# Side-chain changes in a minibinder against a DUF4440 protein

The target is a DUF4440 domain-containing protein from Pseudomonadota bacteria. Its binding site centers on a helix bearing both small and long, charged side chains, which lies against the strands of a 74-residue minibinder.

Target sequence: MTWRLDRGRLALIGWLFSILLSATLSPSANADFETEIAAEGGKWARYYEQENLEGLMTLYVDDAVVALHGQPALFGIEAIRDYFSTRIGKAESIFELDYELRETHGDIAYIISKYWLKAIDKETGDIYKDAGRSLLVYKKQEGQWKIAADIDQATPDVTWPAPSGLN

Starting binder: MRPKIKYIEDGDNYFDLVAEDADEDGIYTVYLFAASKESNDVEAAVELEFRHPLSDEELEELLELFKELYNKLQ

Predicted starting complex, target first:
Amino acid sequence: MTWRLDRGRLALIGWLFSILLSATLSPSANADFETEIAAEGGKWARYYEQENLEGLMTLYVDDAVVALHGQPALFGIEAIRDYFSTRIGKAESIFELDYELRETHGDIAYIISKYWLKAIDKETGDIYKDAGRSLLVYKKQEGQWKIAADIDQATPDVTWPAPSGLN
Amino acid sequence: MRPKIKYIEDGDNYFDLVAEDADEDGIYTVYLFAASKESNDVEAAVELEFRHPLSDEELEELLELFKELYNKLQ
């Protein structure tokens, strides 16, 4: 179970030791969709940073489609695994998102974001920069949101630097 | 800003922190998750809202405190 605390009171307290939370720490069957998606994003980032390819693959449905611009589309978990197997751990990646839409309809969720990716090849120091919009589709299976589709493209209105100043 | 990710492991659990950039109201949301290593099930989740971003050190301290709280409540 998750809770959104009153913004004024939480911001006023601000310090970890003084926060009195009404949240429960039991397993959550009622967590809202955004909280559940955030949990999956955390797992994705952790598996990627740990170079845990098998963990990363558990976050995709078996018939997922990944269509990153400038590259052939990847159909199914084996193609996606092969793609990440040649890339995981090869670059230091800095990734920034600006959510534009997060929607859920039954067991389907989709997220549209502006994105900025800067990747630095660890061996050569070569820098790759990419920005645009992505569509991420999740399918809920056995109570867990898994990635069903991941599509991006460059759009001319998403330019560098990123809002944070990342350039 | 990109979502900041922090994580630690302790015993049979792992703990993930996801920090988002400010929303349209200037609110910085931080999610904290406790999960089972064995089942990969999220066993507890907390959402906190701040009127300012937290530093990497502050996020690490927050995650450690969340872990300690979770363990204490078991």

Every structure and binding effect here is computed rather than measured. Each design is compared with the baseline, the best binder so far, and its mutations carry forward only if it becomes the new baseline.

## 1. D16L/Y31S

Binder Asp16 forms a salt bridge with target Arg46, while binder Tyr31 rests on target Thr35 and Ala38. What does D16L/Y31S do?

Predicted affinity is lower, and no reliable complex emerges. Leucine cannot pair with a charge and serine covers less surface than tyrosine, so either mutation could be responsible.

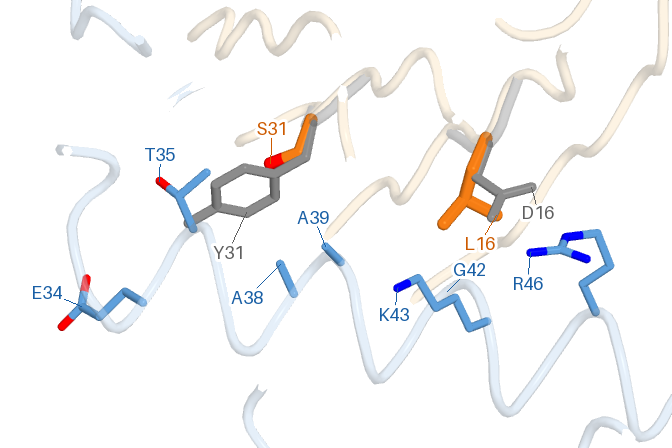
D16L/Y31S overlaid on the baseline pose near target Thr35, Ala38 and Arg46, with old side chains gray, new ones orange and target residues blue. Each close-up shows one of several predicted models, with close polar atoms joined by dashes; the text follows the consensus of the predictions, so the two can differ.

## 2. V42L/E43L

Binder Val42 grazes target Ala39 and Lys43, and binder Glu43 has no lasting contact. How does V42L/E43L fare?

Predicted affinity is about the same, so the baseline stays. The binder shifts and its Leu42 settles against target Ala39, while its Leu43 finds no partner. The added packing seems to count for little.

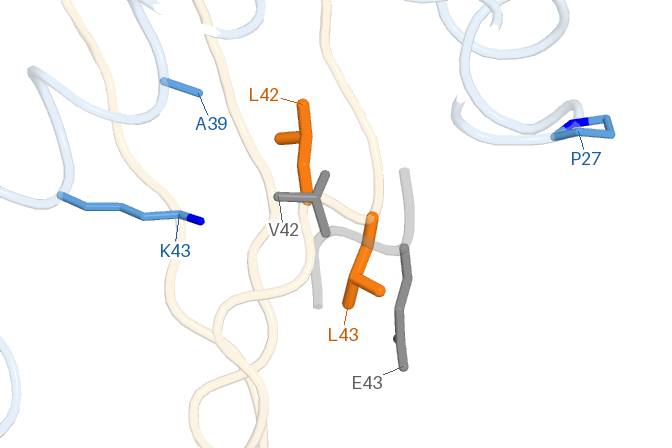
V42L/E43L near target Pro27, Ala39 and Lys43.

## 3. D25W/F33Y

Asp25, in a binder loop, makes no steady contact, whereas binder Phe33 covers target Thr35, Ala38 and Ala39. What follows from D25W/F33Y?

The design is predicted to bind worse and cannot be placed with confidence. A hydroxyl may suit this largely nonpolar patch poorly, though the loop tryptophan could also contribute.

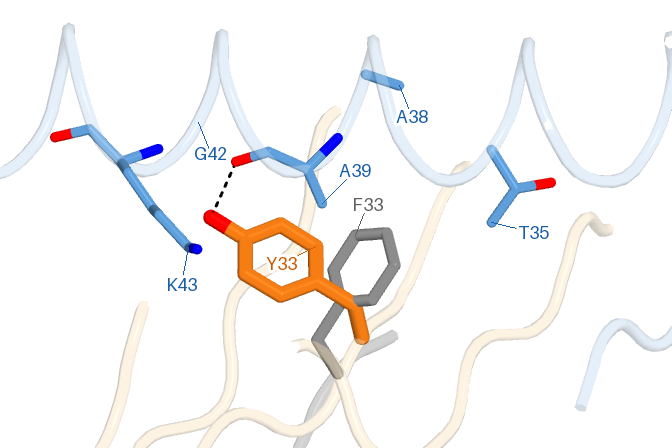
F33Y beside target Thr35, Ala38 and Ala39.

## 4. Y70F

Tyr70 sits in the binder's helix without consistently touching the target. Does removing its hydroxyl with Y70F matter?

The mutation is expected to reduce affinity, and the binder's placement becomes uncertain. The contacts do not explain this result.

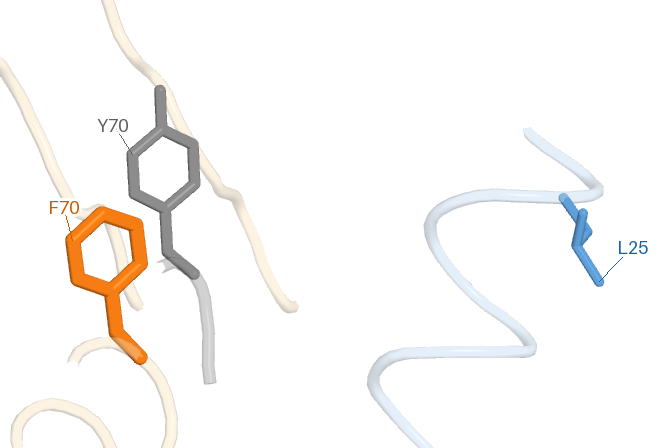
Y70F with target Leu25.

## 5. F33V

From the binder's third strand, Phe33 lies over target Thr35, Ala38 and Ala39. What happens with F33V alone?

Predicted affinity falls, leaving no dependable pose. These target side chains are short, and valine probably cannot cover them as a broad, flat ring does.

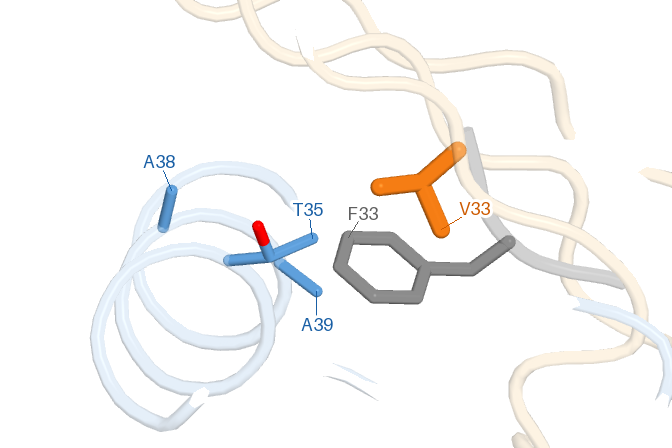
F33V facing target Thr35, Ala38 and Ala39.

## 6. Y7R/R51L

Tyr7, on the binder's first strand, leans on target Arg46, Glu49 and Gln50; binder loop residue Arg51 has no regular partner. How does Y7R/R51L compare?

It is predicted to bind worse, with no well-defined complex. Arginine removes a ring and brings positive charge near target Arg46, a plausible cost that cannot be separated from the effect of R51L.

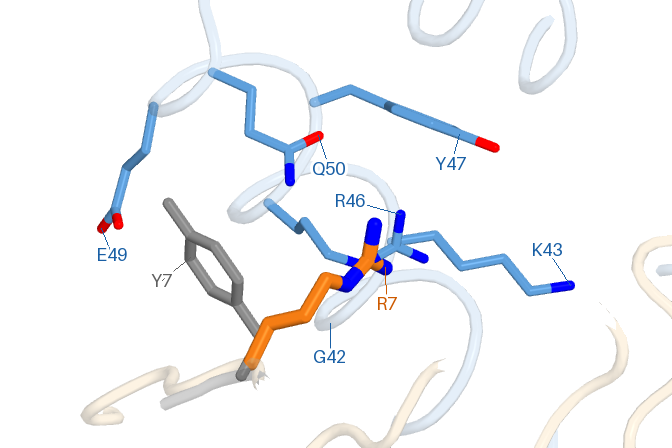
Y7R overlaid on the baseline pose near target Arg46, Glu49 and Gln50.

## 7. D23A/F33L

Binder Asp23 is a loop residue with no stable contact, and binder Phe33 meets target Thr35, Ala38 and Ala39. What is the effect of D23A/F33L?

Predicted affinity is lower, and the pose is unresolved. Leucine is still hydrophobic, which hints that ring shape matters too, although D23A may share the blame.

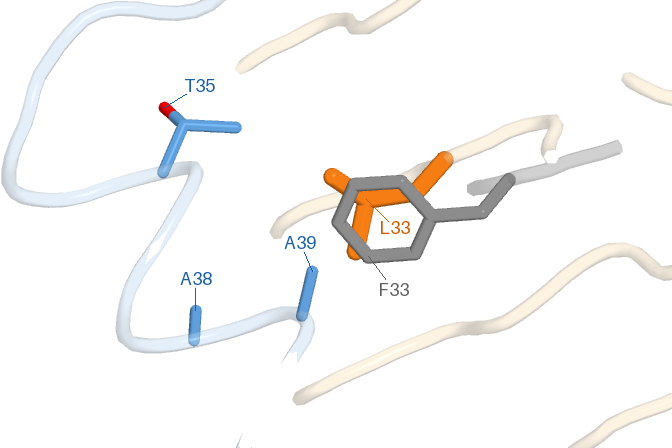
F33L against target Thr35, Ala38 and Ala39.

## 8. D16E/N40D

Binder Asp16 pairs with target Arg46. Binder Asn40 makes a backbone hydrogen bond with target Lys43 and also bonds to target Tyr47. Where does D16E/N40D lead?

The pair is expected to reduce affinity and yields no trustworthy pose. The longer glutamate may misalign the salt bridge, or aspartate may lack a needed hydrogen-bond donor.

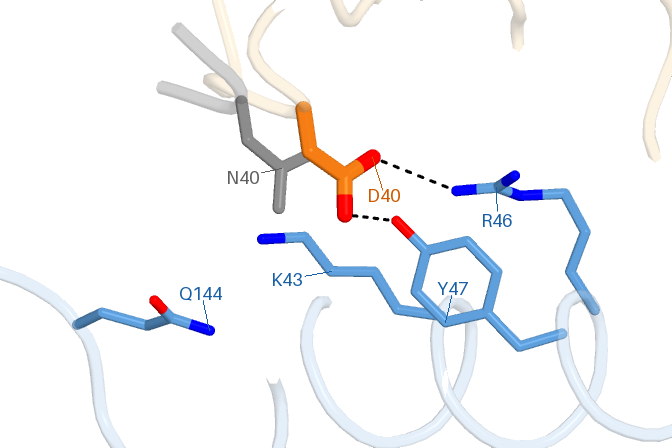
N40D among target Lys43, Arg46, Tyr47 and Gln144.

## 9. E47K/L69E

Glu47, on the binder's fourth strand, lies near target Asp32, which is also negative. Leu69, in the binder's helix, has no steady contact. What does E47K/L69E do?

Predicted affinity rises sharply, and this design becomes the baseline. Binder Lys47 forms a salt bridge with target Asp32. The pose shifts, bringing binder Glu69, Leu32 and Val46 against target Phe17, and binder Asn40 gains a hydrogen bond to target Thr58. Turning repulsion into attraction is a likely explanation, but neither mutation is tested alone.

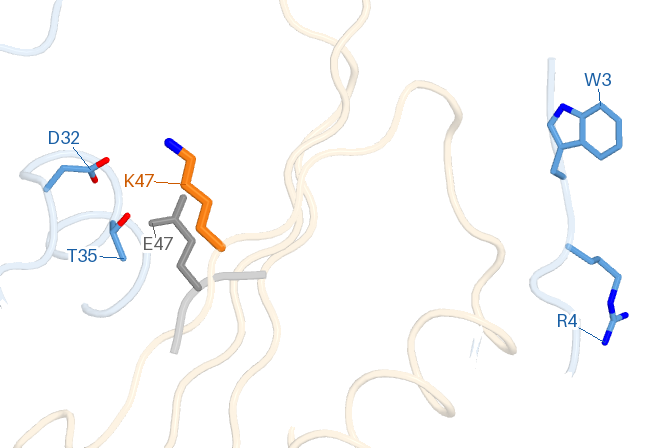
E47K with target Trp3, Arg4, Asp32 and Thr35.

## 10. F33Q/H52I

In this baseline, binder Phe33 still covers target Thr35, Ala38 and Ala39, and binder loop residue His52 touches target Trp3. How does F33Q/H52I fare?

Predicted affinity is far lower, with no convincing placement. Glutamine puts a polar amide on a mostly nonpolar patch, and isoleucine removes a ring from beside the tryptophan. Both may contribute.

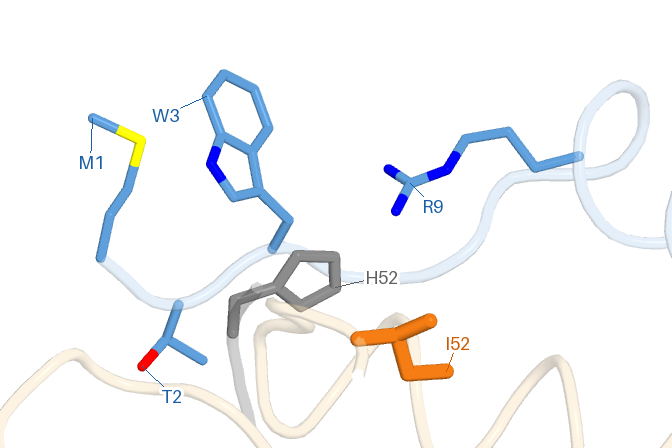
H52I overlaid on the baseline pose near target Met1, Thr2, Trp3 and Arg9.

## 11. Y7Q

Binder Tyr7 now rests against target Arg46 and Gln50. What happens with Y7Q?

The design is predicted to bind far worse, and its pose is uncertain. Glutamine, like arginine earlier, is flexible and polar, suggesting that these long target side chains need a rigid aromatic face to lie against.

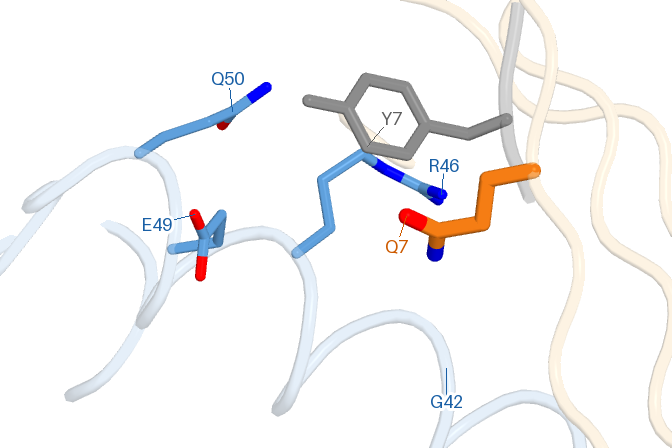
Y7Q beside target Arg46, Glu49 and Gln50.

## 12. A35I

Ala35, on the binder's third strand, only brushes target Arg46. What is the effect of A35I?

The mutation is expected to enhance affinity and joins the baseline. Binder Ile35 presses against target Lys43, while binder Ser39 and Asp41 gain hydrogen bonds to target Gln144. The larger branched side chain probably fills space beside the lysine's hydrocarbon stem.

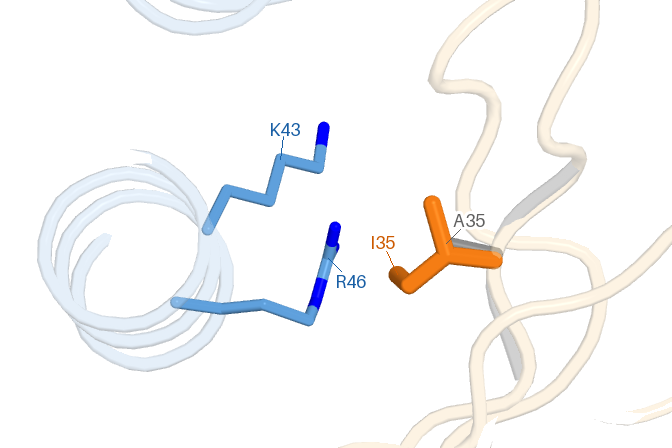
A35I next to target Lys43 and Arg46.

## 13. M1L/F50Y

Binder Met1 shares a backbone-to-backbone hydrogen bond with target Leu97, and binder Phe50 has no persistent contact. How does M1L/F50Y compare?

Predicted affinity is essentially unchanged, and the baseline stands. Binder Leu1 keeps the bond, as one would expect of a backbone interaction, and binder Tyr50 remains unengaged. A shift in pose brings binder Arg2 onto target Ile94 without evident benefit.

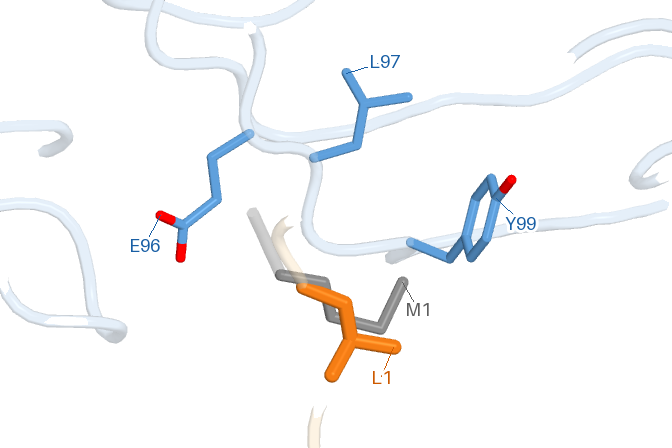
M1L alongside target Glu96, Leu97 and Tyr99.

## 14. F33W/N40Q

Binder Phe33 sits on target Thr35, Ala38 and Ala39. Binder Asn40 hydrogen-bonds with target Lys43, Tyr47 and Thr58 and nestles against that tyrosine. What follows from F33W/N40Q?

Predicted affinity falls steeply. Binder Trp33 keeps the packing and adds a hydrogen bond to the backbone of target Thr35, but binder Gln40 loses the bond to target Thr58 and the packing against target Tyr47. The binder shifts, its Pro3 meets target Glu96, and the bonds to target Gln144 disappear. Either larger side chain may be disturbing a close fit.

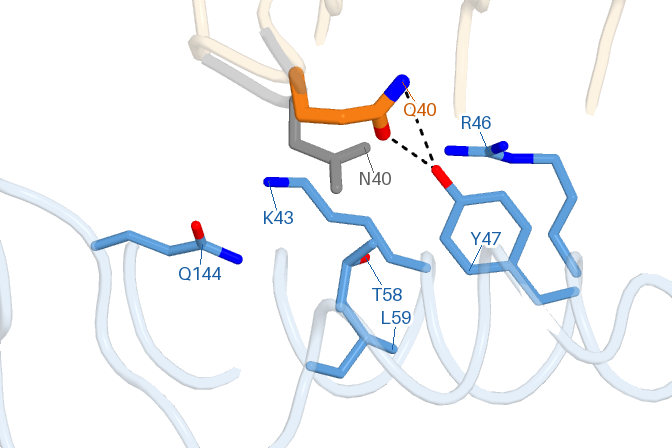
N40Q among target Lys43, Tyr47, Thr58 and Gln144.

## 15. Y70K

Binder Tyr70 now makes glancing contact with target Leu21. What does Y70K do?

Predicted affinity holds about level, so the mutation is not kept. Lysine makes the same faint contact, and binder Leu65 reaches target Leu10. The position appears peripheral in this baseline, which leaves the earlier Y70F result unexplained.

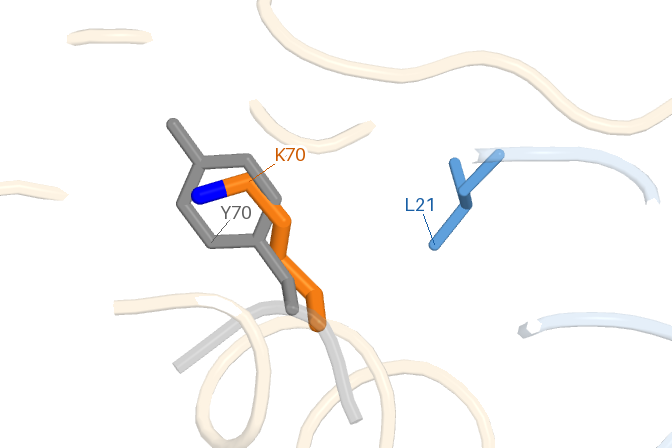
Y70K near target Leu21.

## 16. V46S

Val46, on the binder's fourth strand, only skims target Phe17 and Leu21 in the current baseline. How does V46S fare?

The design is predicted to bind about as well, and the baseline is retained. Serine lightly touches target Leu20 and Thr24, apparently trading one marginal contact for another.

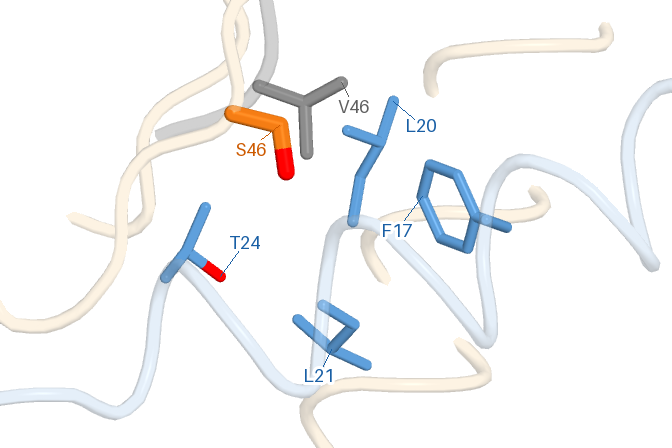
V46S with target Phe17, Leu20, Leu21 and Thr24.

## What the target wants from a binder

The best binder overall is design 12, which carries A35I/E47K/L69E and has far higher predicted affinity than the start.

Final sequence: MRPKIKYIEDGDNYFDLVAEDADEDGIYTVYLFAISKESNDVEAAVKLEFRHPLSDEELEELLELFKEEYNKLQ

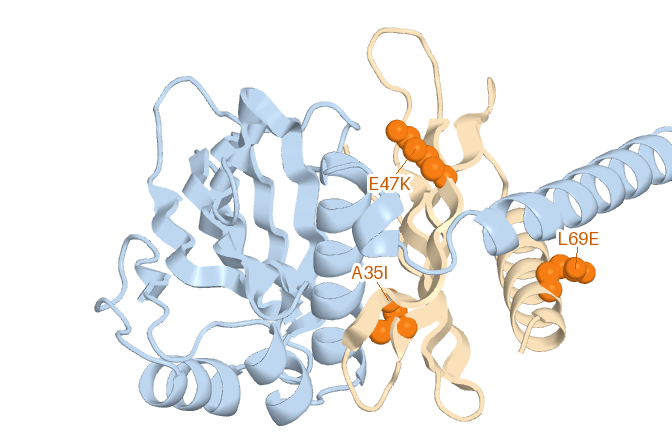
The whole final complex, with the target pale blue, the binder pale orange and the side chains changed by A35I/E47K/L69E as orange spheres.

Along the helix at the center of the site, the predictions favor aromatic faces: binder Tyr7 against target Arg46, Glu49 and Gln50, and binder Phe33 over target Thr35, Ala38 and Ala39. They also favor a branched hydrophobic residue at binder position 35, beside target Lys43. Single mutations support all three choices.

The evidence for polar contacts comes from paired mutations and is less certain. It favors a short acid at binder position 16 for target Arg46, a positive charge at binder position 47 for target Asp32, and a compact amide at binder position 40 for target Tyr47 and Thr58. In the final model, binder Glu69 also hydrogen-bonds to target Ser18, while binder Leu32, Leu48, Leu62, Leu65, Phe66 and Leu73 form a hydrophobic surface over target Phe17 and Leu21.

The predictions argue against giving up the ring at binder position 7 or 33, making binder Phe33 larger or more polar, lengthening binder Asp16 or Asn40, and placing an acid beside target Asp32.